Target, Flavobacterium plasmid stabilization protein (possibly one domain of it): MRKAVITDRAKRNIAETLAYLEGNWNKKVQVKFATKLYENIKRITKNPDLFPISSHNKKVRKCVRSKQSSFFYTFSNEKVIILALFDTRQDPNKIKNIK

Starting nanobody, numbered sequentially: QVQLVESGGGLVQAGGSLRLSCAVSGRTSRVNSAGWFRQAPGKEREFVAGISYTGKTTYVADSAKGRFTISRDNAKNSVYLQMDSLKPEDTALYYCAAGRSSSPLMLFIEGLGDYWGQGTQVTVSS

This is the structural model for those sequences.
């Protein structure tokens, strides 16, 4: 099976989201966020074609986790690479400046 | 490099208690969080409890809330999981993980595709 690799950018995005949730929400929300993210990544390593191709790059796919959260990945025969994550529960001005 | 050694597992009857220990060695100056995960046969690894060294906070999965307590001993570079009111459903291989993030929930992410430690078996009989 493919191995999951998480870029420094994606790690930073996830850490920022967890920090925001820690300051503004309860611990259950944080644990649920991390658990669902883990589950989605495991599903992608088993079936990387599961989610649609991103509109701006044919080699990049987008997993819409919820209304609040999406992440982007690419893959090869050997690995899945998690490129970035965005969670709209973060500062809305930060989200508007992406792109 | 960080090395983790789990201990304290064993066989216990339902309702009993165990205390798991995780000795953390090596480049520990960059370790800012630690956590416990478990995996029962045929199931995915799941988060049990975590502790933030910098935030001085703990996280416990709903399945263990009120029964398990995570703590840390800085002098011994050790992390403990006190498990009370054990149930047969708690039977699993328990893994310790540690990382540079201040959030122990990032350990899920850092552990993808890799395994932390060898684990310590906990078996709860009815």
């Amino acid at each position: 099976m493919r191995k999951a690799v998480i870029t420094d950018r994606a790690k930073r995005n996830i850490a920022e989201t967890l920090a925001y949730l820690e300051g503004n929400w309860n611990k259950k929300v944080q644990v649920k966020f991390a658990t669902k993210l883990y589950e989605n990544i495991k599903r992608i390593t088993k079936n990387p074609d599961l989610f649609p191709i991103s509109s701006h790059n044919k080699k990049v796919r987008k997993c819409v986790r919820s209304k609040q959260s999406s992440f982007f990945y690419t893959f090869s025969n050997e690995k899945v690479i998690i490129l970035a994550l965005f969670d709209t529960r973060q500062d809305p001005n930060k989200i508007k400046n992406i792109k | 490099q960080v090395q983790l050694v789990e201990s304290g597992g064993g066989l216990v009857q339902a309702g009993g208690s165990l205390r798991l220990s995780c000795a953390v060695s090596g480049r520990t100056s960059r370790v800012n969080s630690a956590g416990w995960f478990r995996q029962a046969p045929g199931k995915e690894r799941e988060f049990v409890a975590g502790i933030s060294y910098t935030g001085k906070t703990t996280y416990v999965a709903d399945s263990a809330k009120g029964r398990f307590t995570i703590s840390r001993d800085n002098a011994k570079n050790s992390v403990y999981l006190q498990m009370d009111s054990l149930k047969p459903e708690d039977t699993a291989l328990y893994y310790c993980a540690a990382g540079r993030s201040s959030s122990p929930l990032m350990l899920f992410i850092e552990g993808l595709g890799d395994y932390w430690g060898q684990g310590t078996q906990v078996t709860v009989s009815s």

Every structure and binding effect described here was computed, and none was measured.

## Round 1: Y59R, S103Y, L105A

Binder Tyr59, in CDR2, lay against target Lys27. In CDR3, Ser103 grazed target Leu18, while Leu105 packed against Leu18, Gln30, Val31 and Ala34. With these swaps, the binder was predicted to bind far worse.

No reliable pose emerged. Alanine may have left a hydrophobic patch uncovered, and arginine may have repelled Lys27. The starting design remained the current lead.

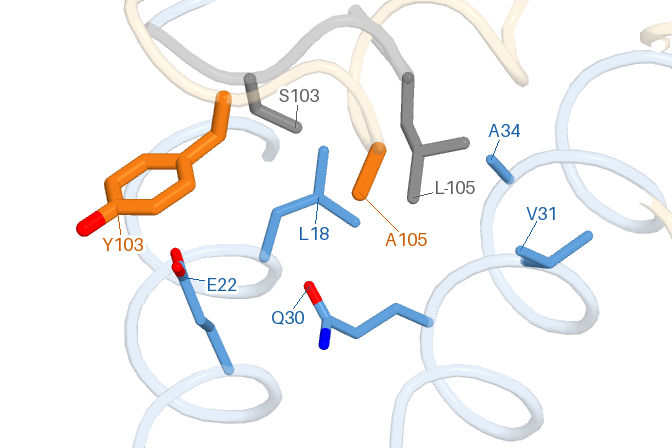
S103Y and L105A overlaid on the earlier pose near target Leu18, Gln30 and Val31, with old side chains gray, new ones orange and target residues blue. These views use one predicted model apiece and draw its polar contacts as dashes; only those that persist from model to model count as bonds in the text.

## Round 2: T58I, S103R, I109M

Binder Thr58 made a backbone hydrogen bond to target Lys27, Ser103 brushed Leu18, and Ile109 rested on Leu37. Following the swaps, predicted binding was sharply reduced.

The model could not place this variant, and it was dropped. A charge beside Leu18, or flexible methionine replacing branched isoleucine, could have been responsible.

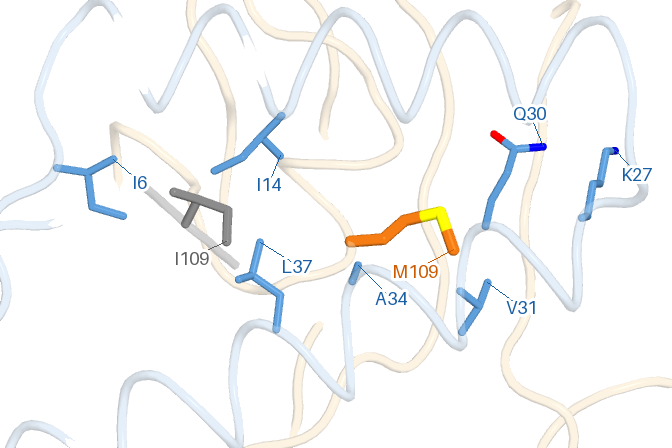
I109M overlaid on the earlier pose near target Ile14, Ala34 and Leu37.

## Round 3: F108L, G111P

In the binder's CDR3, Phe108 packed against target Tyr38, and Gly111 had no lasting contact. After these swaps, the binder was expected to bind more weakly.

The pose was uncertain, leaving no contacts to explain the loss. Neither swap was kept.

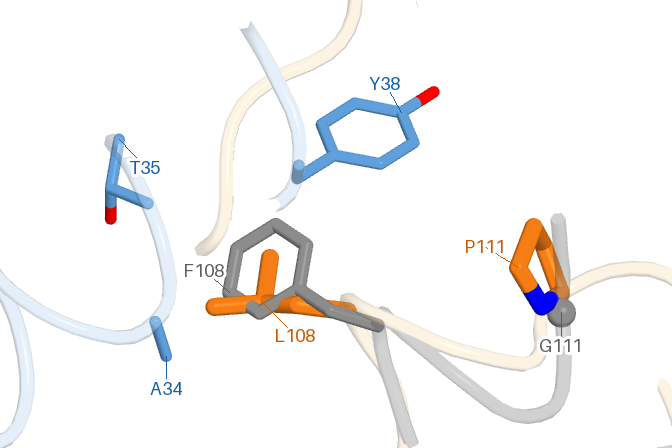
F108L and G111P beside target Ala34, Thr35 and Tyr38.

## Round 4: T57I, S103D, L112W

Binder Thr57 just reached target Glu22 and Lys27, and Ser103 just reached Leu18. Leu112 sat among Ala4, Ile6, Tyr38 and Ile41. The short version of the prediction: likely much worse binding.

No dependable pose was found. Tryptophan may have been too bulky for the leucine's niche, and aspartate is a poor neighbor for Leu18. The lead was unchanged.

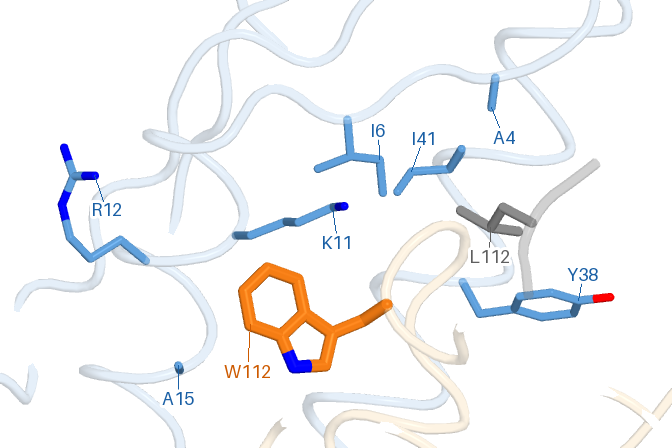
L112W overlaid on the earlier pose near target Ala4, Ile6, Tyr38 and Ile41.

## Round 5: G55R, S103N, G111P

Binder Gly55 (CDR2) and Gly111 had no persistent target contacts, and Ser103 grazed target Leu18. With the current lead as the baseline, these swaps raised predicted affinity.

Arg55 formed a salt bridge with target Glu22, and the amide of Asn103 hydrogen-bonded to Gln30. Pro111 made no lasting contact but may have stiffened the loop. Elsewhere, binder Asp62 gained a salt bridge with target Lys28 and Phe108 reached Thr35, while Ile109 left Leu37. The new polar pairings plausibly helped, though no swap was tested alone. This variant became the current lead.

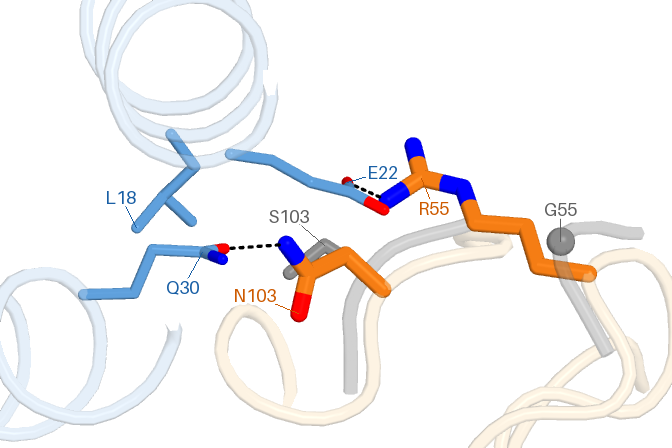
S103N and G55R beside target Leu18, Glu22 and Gln30.

## Round 6: T57S, L105Y, F108L

Binder Thr57 now hydrogen-bonded to target Lys27. Leu105 covered Leu18, Gln30, Val31 and Ala34, and Phe108 covered Ala34, Thr35 and Tyr38. With these swaps made, the model said the binder would bind far worse.

Three contacting side chains had changed at once, and without a trustworthy pose the cause stayed unclear. The variant was set aside.

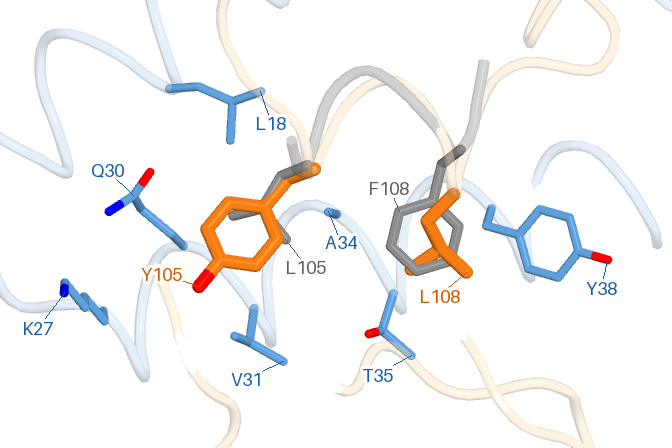
L105Y and F108L near target Gln30, Val31, Ala34 and Tyr38.

## Round 7: L105D, E110K

Binder Leu105 occupied the patch around target Leu18 and Val31, and Glu110, also in CDR3, lay against Lys11. Following the swaps, computed binding was greatly reduced.

The variant had no settled pose and was discarded. Burying aspartate on a hydrophobic surface was probably costly, and Lys110 may have repelled target Lys11.

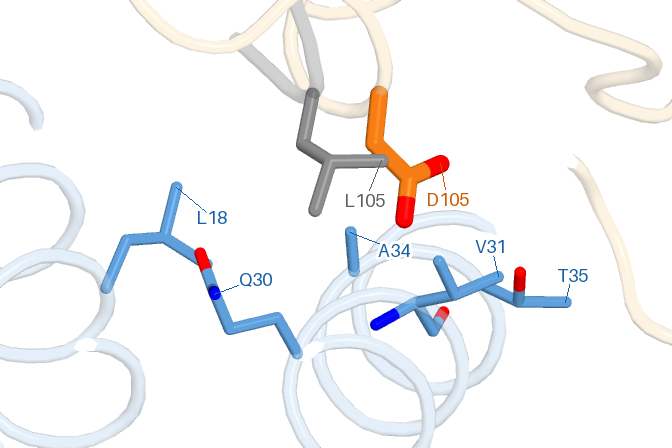
L105D overlaid on the earlier pose near target Leu18, Val31 and Ala34.

## Round 8: L105Y, F108L, G113A

Binder Leu105 still touched target Leu18, Gln30, Val31 and Ala34, and Phe108 touched Ala34, Thr35 and Tyr38. Gly113, in CDR3, had no stable contact. After these swaps, the binder was predicted to bind more strongly.

The pose shifted. Tyr105 lay along target Lys27, Gln30 and Val31, and Leu108 settled on Val31, Ala34 and Thr35. Binder Tyr59 gained Val31, and Ile109 gained Ala34 and Leu37. Binder Phe47 left Val31, Thr57 lost its hydrogen bond, and Asp62 stopped packing on Lys28.

Ala113 made no steady contact, yet this variant differed from Round 6 only in having it and in keeping Thr57. The Tyr105 and Leu108 pair therefore seemed to depend on context, with alanine perhaps favoring a suitable loop shape. This became the current lead.

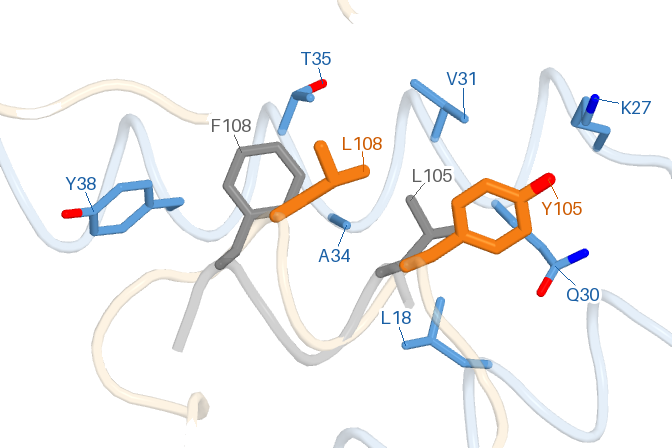
L105Y and F108L beside target Lys27, Gln30, Val31, Ala34 and Thr35.

## Round 9: Y105F, M106Y, E110I

In CDR3, binder Tyr105 lay on target Lys27, Gln30 and Val31, and Met106 on Ile14, Ala15 and Leu18. Glu110 packed against Tyr38 and hydrogen-bonded to it. The computed short version: likely no change.

Phe105 kept the same partners, suggesting that the hydroxyl was dispensable. Tyr106 lost Ile14, and Ile110 retained only the packing on Tyr38. Binder Thr58 lost its bond to Lys27 and Leu108 left Val31, but Arg100 gained a salt bridge with target Asp8 and packed on Lys11, perhaps compensating. The current lead stayed.

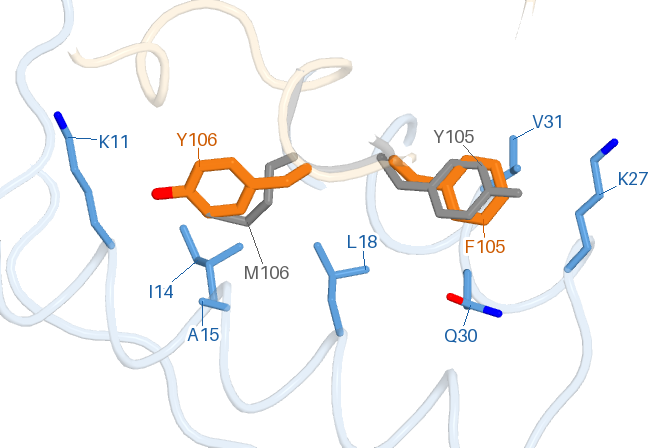
Y105F and M106Y beside target Ile14, Ala15, Leu18, Lys27 and Val31.

## Round 10: Y59W, N103L, I109L

Binder Tyr59 touched target Val31, Asn103 rested on Leu18 while hydrogen-bonding to Gln30, and Ile109 packed against Ala34, Leu37 and Tyr38. Relative to the current lead, the swaps lowered predicted affinity steeply.

No credible pose remained, and the variant was dropped. Leucine could not supply the amide's hydrogen bond, and the altered shapes at 59 and 109 may have fitted poorly.

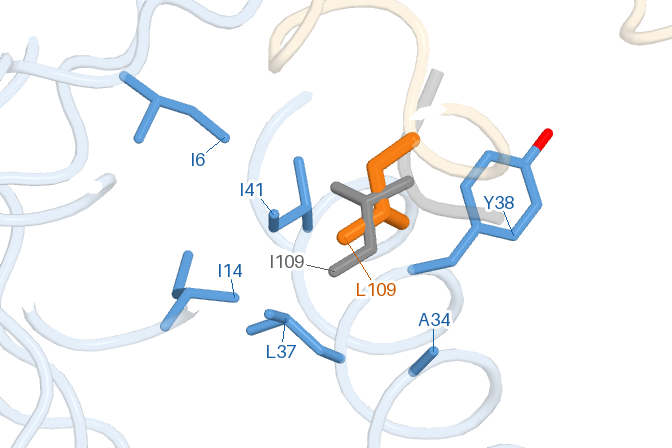
I109L near target Ile14, Ala34, Leu37 and Tyr38.

## Round 11: R55M, T58W

Binder Arg55 formed its salt bridge with target Glu22, and the Thr58 backbone bonded to Lys27. With these swaps, the binder was expected to bind about equally well.

Met55 had no lasting contact, Trp58 only skimmed Lys27, and binder Asn103 lost its bond to Gln30. These polar links apparently contributed little in this pose, perhaps because water competes for them. The lead did not change.

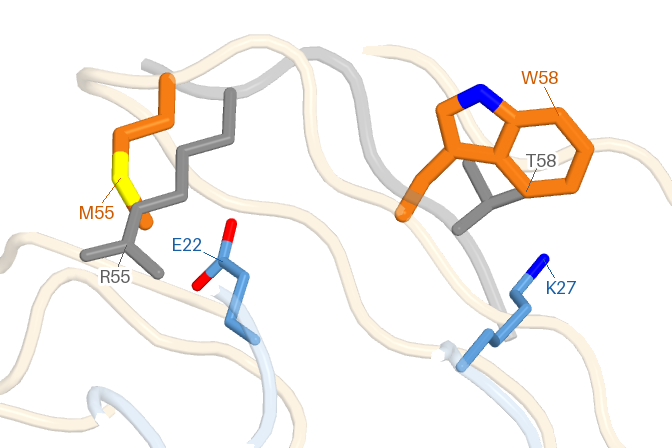
R55M and T58W beside target Glu22 and Lys27.

## Round 12: T58S, Y105F, M106I

Binder Thr58 bonded to target Lys27, Tyr105 covered Lys27, Gln30 and Val31, and Met106 spanned Ile14, Ala15 and Leu18. Following the swaps, modelled binding was essentially unaltered.

Ser58 preserved the backbone bond, and Phe105 again matched tyrosine's contacts. The shorter Ile106 reached only Leu18, suggesting that this position tolerated varied hydrophobic shapes. None of the swaps was carried forward.

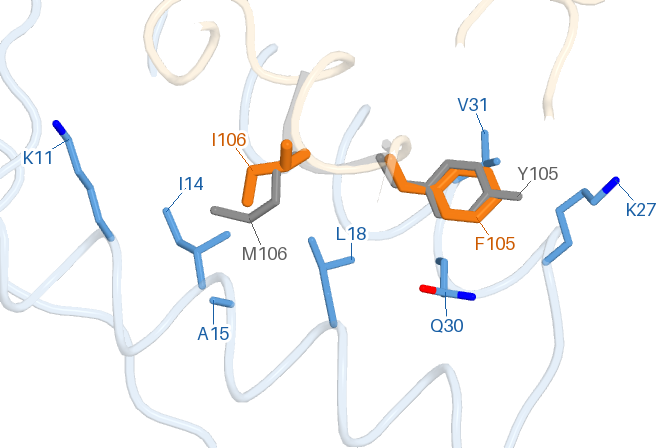
Y105F and M106I beside target Ile14, Leu18, Lys27 and Val31.

## Round 13: Y105L, E110A

The binder's Tyr105 ring lay across target Lys27, Gln30 and Val31, while Glu110 packed on and hydrogen-bonded to Tyr38. After these swaps, the binder was predicted to bind much more weakly.

Leu105 kept Gln30 and Val31 but fell short of Lys27, and Ala110 touched Tyr38 without the bond. Round 9 had lost that bond without penalty, so the missing ring or the reduced bulk at 110 seemed likelier causes. The current lead stood.

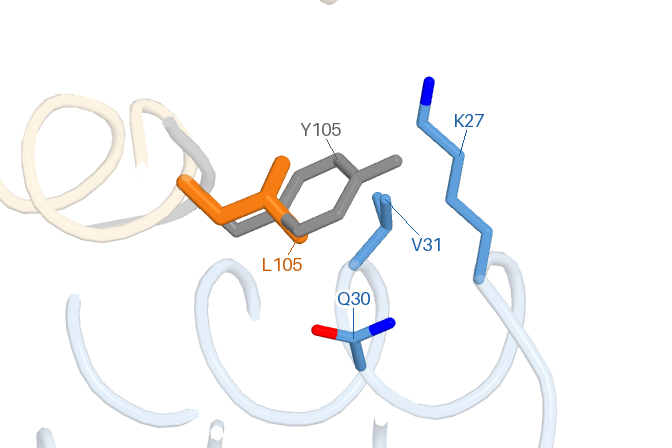
Y105L beside target Lys27, Gln30 and Val31.

## Round 14: Y105D, P111D, L112R

Binder Tyr105 covered target Lys27, Gln30 and Val31. In the shifted pose, Pro111 rested on Ile6 and Tyr38, and Leu112 on Ile6, Lys11 and Ile14. In short, the model's verdict: likely far worse binding.

The variant could not be placed with confidence and was discarded. Each swap put a charge where an uncharged side chain had packed, and Arg112 may also have repelled target Lys11.

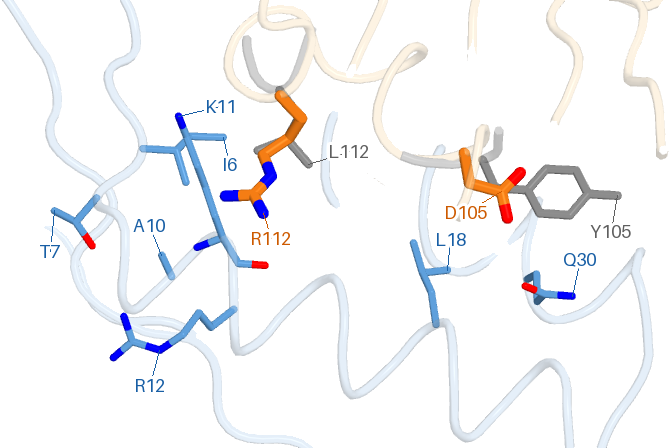
Y105D and L112R overlaid on the earlier pose near target Ile6, Lys11 and Gln30.

## Round 15: L108M, E110M

Binder Leu108 packed against target Val31, Ala34 and Thr35, and Glu110 held Tyr38 through packing and a hydrogen bond. Against the current lead, these swaps lowered computed affinity.

Met108 retained only Ala34, and Met110 touched Tyr38 without bonding to it. Branched leucine probably covered this stretch of helix better than linear methionine, although the swaps were not separated. Neither was kept.

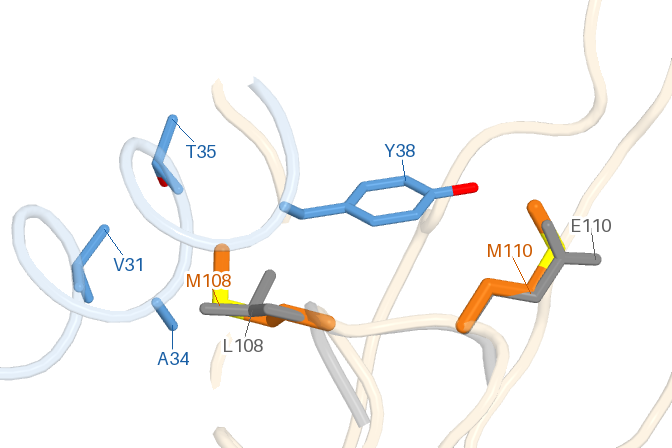
L108M and E110M beside target Val31, Ala34, Thr35 and Tyr38.

## Round 16: R55L, L108K, E110D

Binder Arg55 paired with target Glu22, Leu108 sat on Val31, Ala34 and Thr35, and Glu110 bonded to Tyr38. With these swaps, the binder was predicted to bind far worse.

No reliable pose resulted, and the lead was retained. Since Round 11 had tolerated losing Arg55, suspicion fell on lysine's charge against a largely nonpolar surface, and on the shorter reach of Asp110.

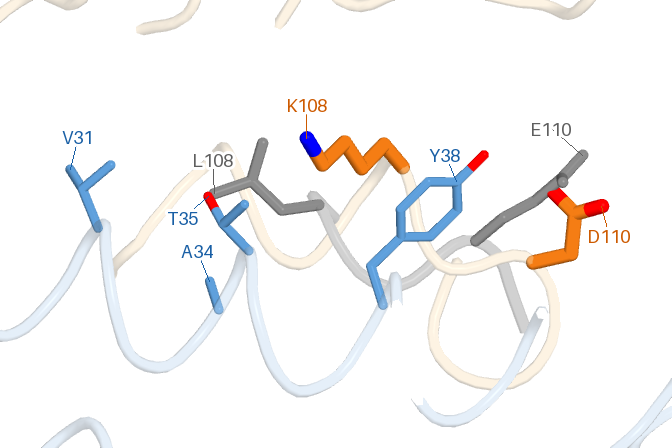
L108K and E110D near target Val31, Ala34, Thr35 and Tyr38.

## Round 17: S101N, L112V

In CDR3, binder Ser101 had no consistent contact, and Leu112 packed against target Ile6, Lys11 and Ile14. Following the swaps, predicted binding was enhanced.

Asn101 grazed target Ala15, and Val112 traded leucine's packing for a backbone hydrogen bond to Lys11. Binder Met106 gained Lys11, Ile109 gained Ile14 and Pro111 gained Ala4, while Thr58 lost its bond to Lys27. The smaller valine may have let the loop settle closer, though Asn101 could also have contributed. This became the current lead.

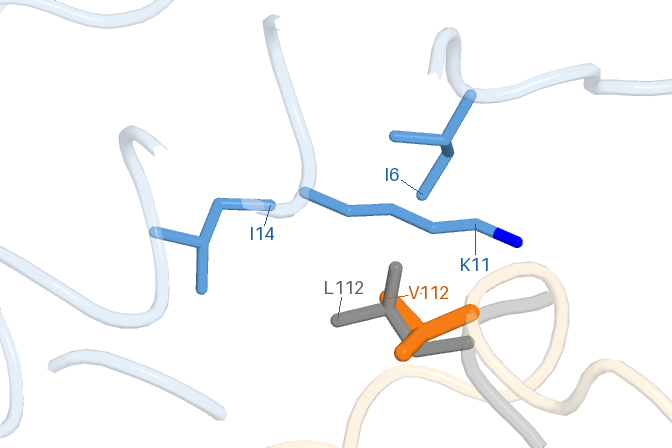
L112V beside target Ile6, Lys11 and Ile14.

## The final design and the target's preferences

The Round 17 design was the best overall, with a confidently modelled interface and far better predicted binding than the start. It carried G55R, S101N, S103N, L105Y, F108L, G111P, L112V and G113A.

Final sequence: QVQLVESGGGLVQAGGSLRLSCAVSGRTSRVNSAGWFRQAPGKEREFVAGISYTRKTTYVADSAKGRFTISRDNAKNSVYLQMDSLKPEDTALYYCAAGRNSNPYMLLIEPVADYWGQGTQVTVSS

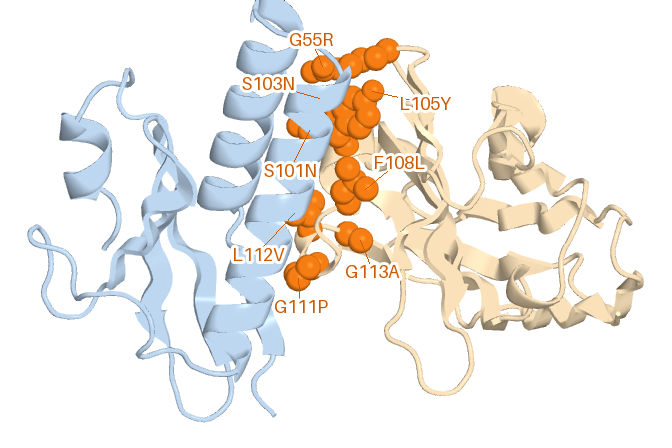
The final complex, with the target pale blue, the binder pale orange and side chains differing from the start as orange spheres.

The predictions favored a largely hydrophobic CDR3 laid across the target's helices. In the final pose, binder position 105 suited an aromatic ring over target Lys27, Gln30 and Val31, with Tyr59 alongside. Position 108 suited leucine on Val31 and Ala34, and 109 suited isoleucine among Ile14, Ala34, Leu37 and Tyr38. Position 106, over Leu18, accepted several hydrophobic side chains. Pro111 met the target's strand residues Ala4 and Ile6, followed by a compact valine at 112. Position 110 seemed to prefer glutamate against Tyr38, though isoleucine was tolerated, and asparagine was the only replacement at 103 to appear in an improved design.

Salt bridges surrounded this core, joining binder Glu44, Arg55, Arg100 and Asp114 to target Lys42, Glu22, Asp8 and Lys11, respectively, although Arg100 also sat near the like charge of Lys11. The Arg55 bridge appeared dispensable.

The predictions disfavored variants with charges at binder positions 105, 108, 111 or 112, a small residue at 105, tryptophan at 112, or replacements for Tyr59 or Ile109. All these swaps came in combinations, so each preference is an inference that may depend on the rest of the loop.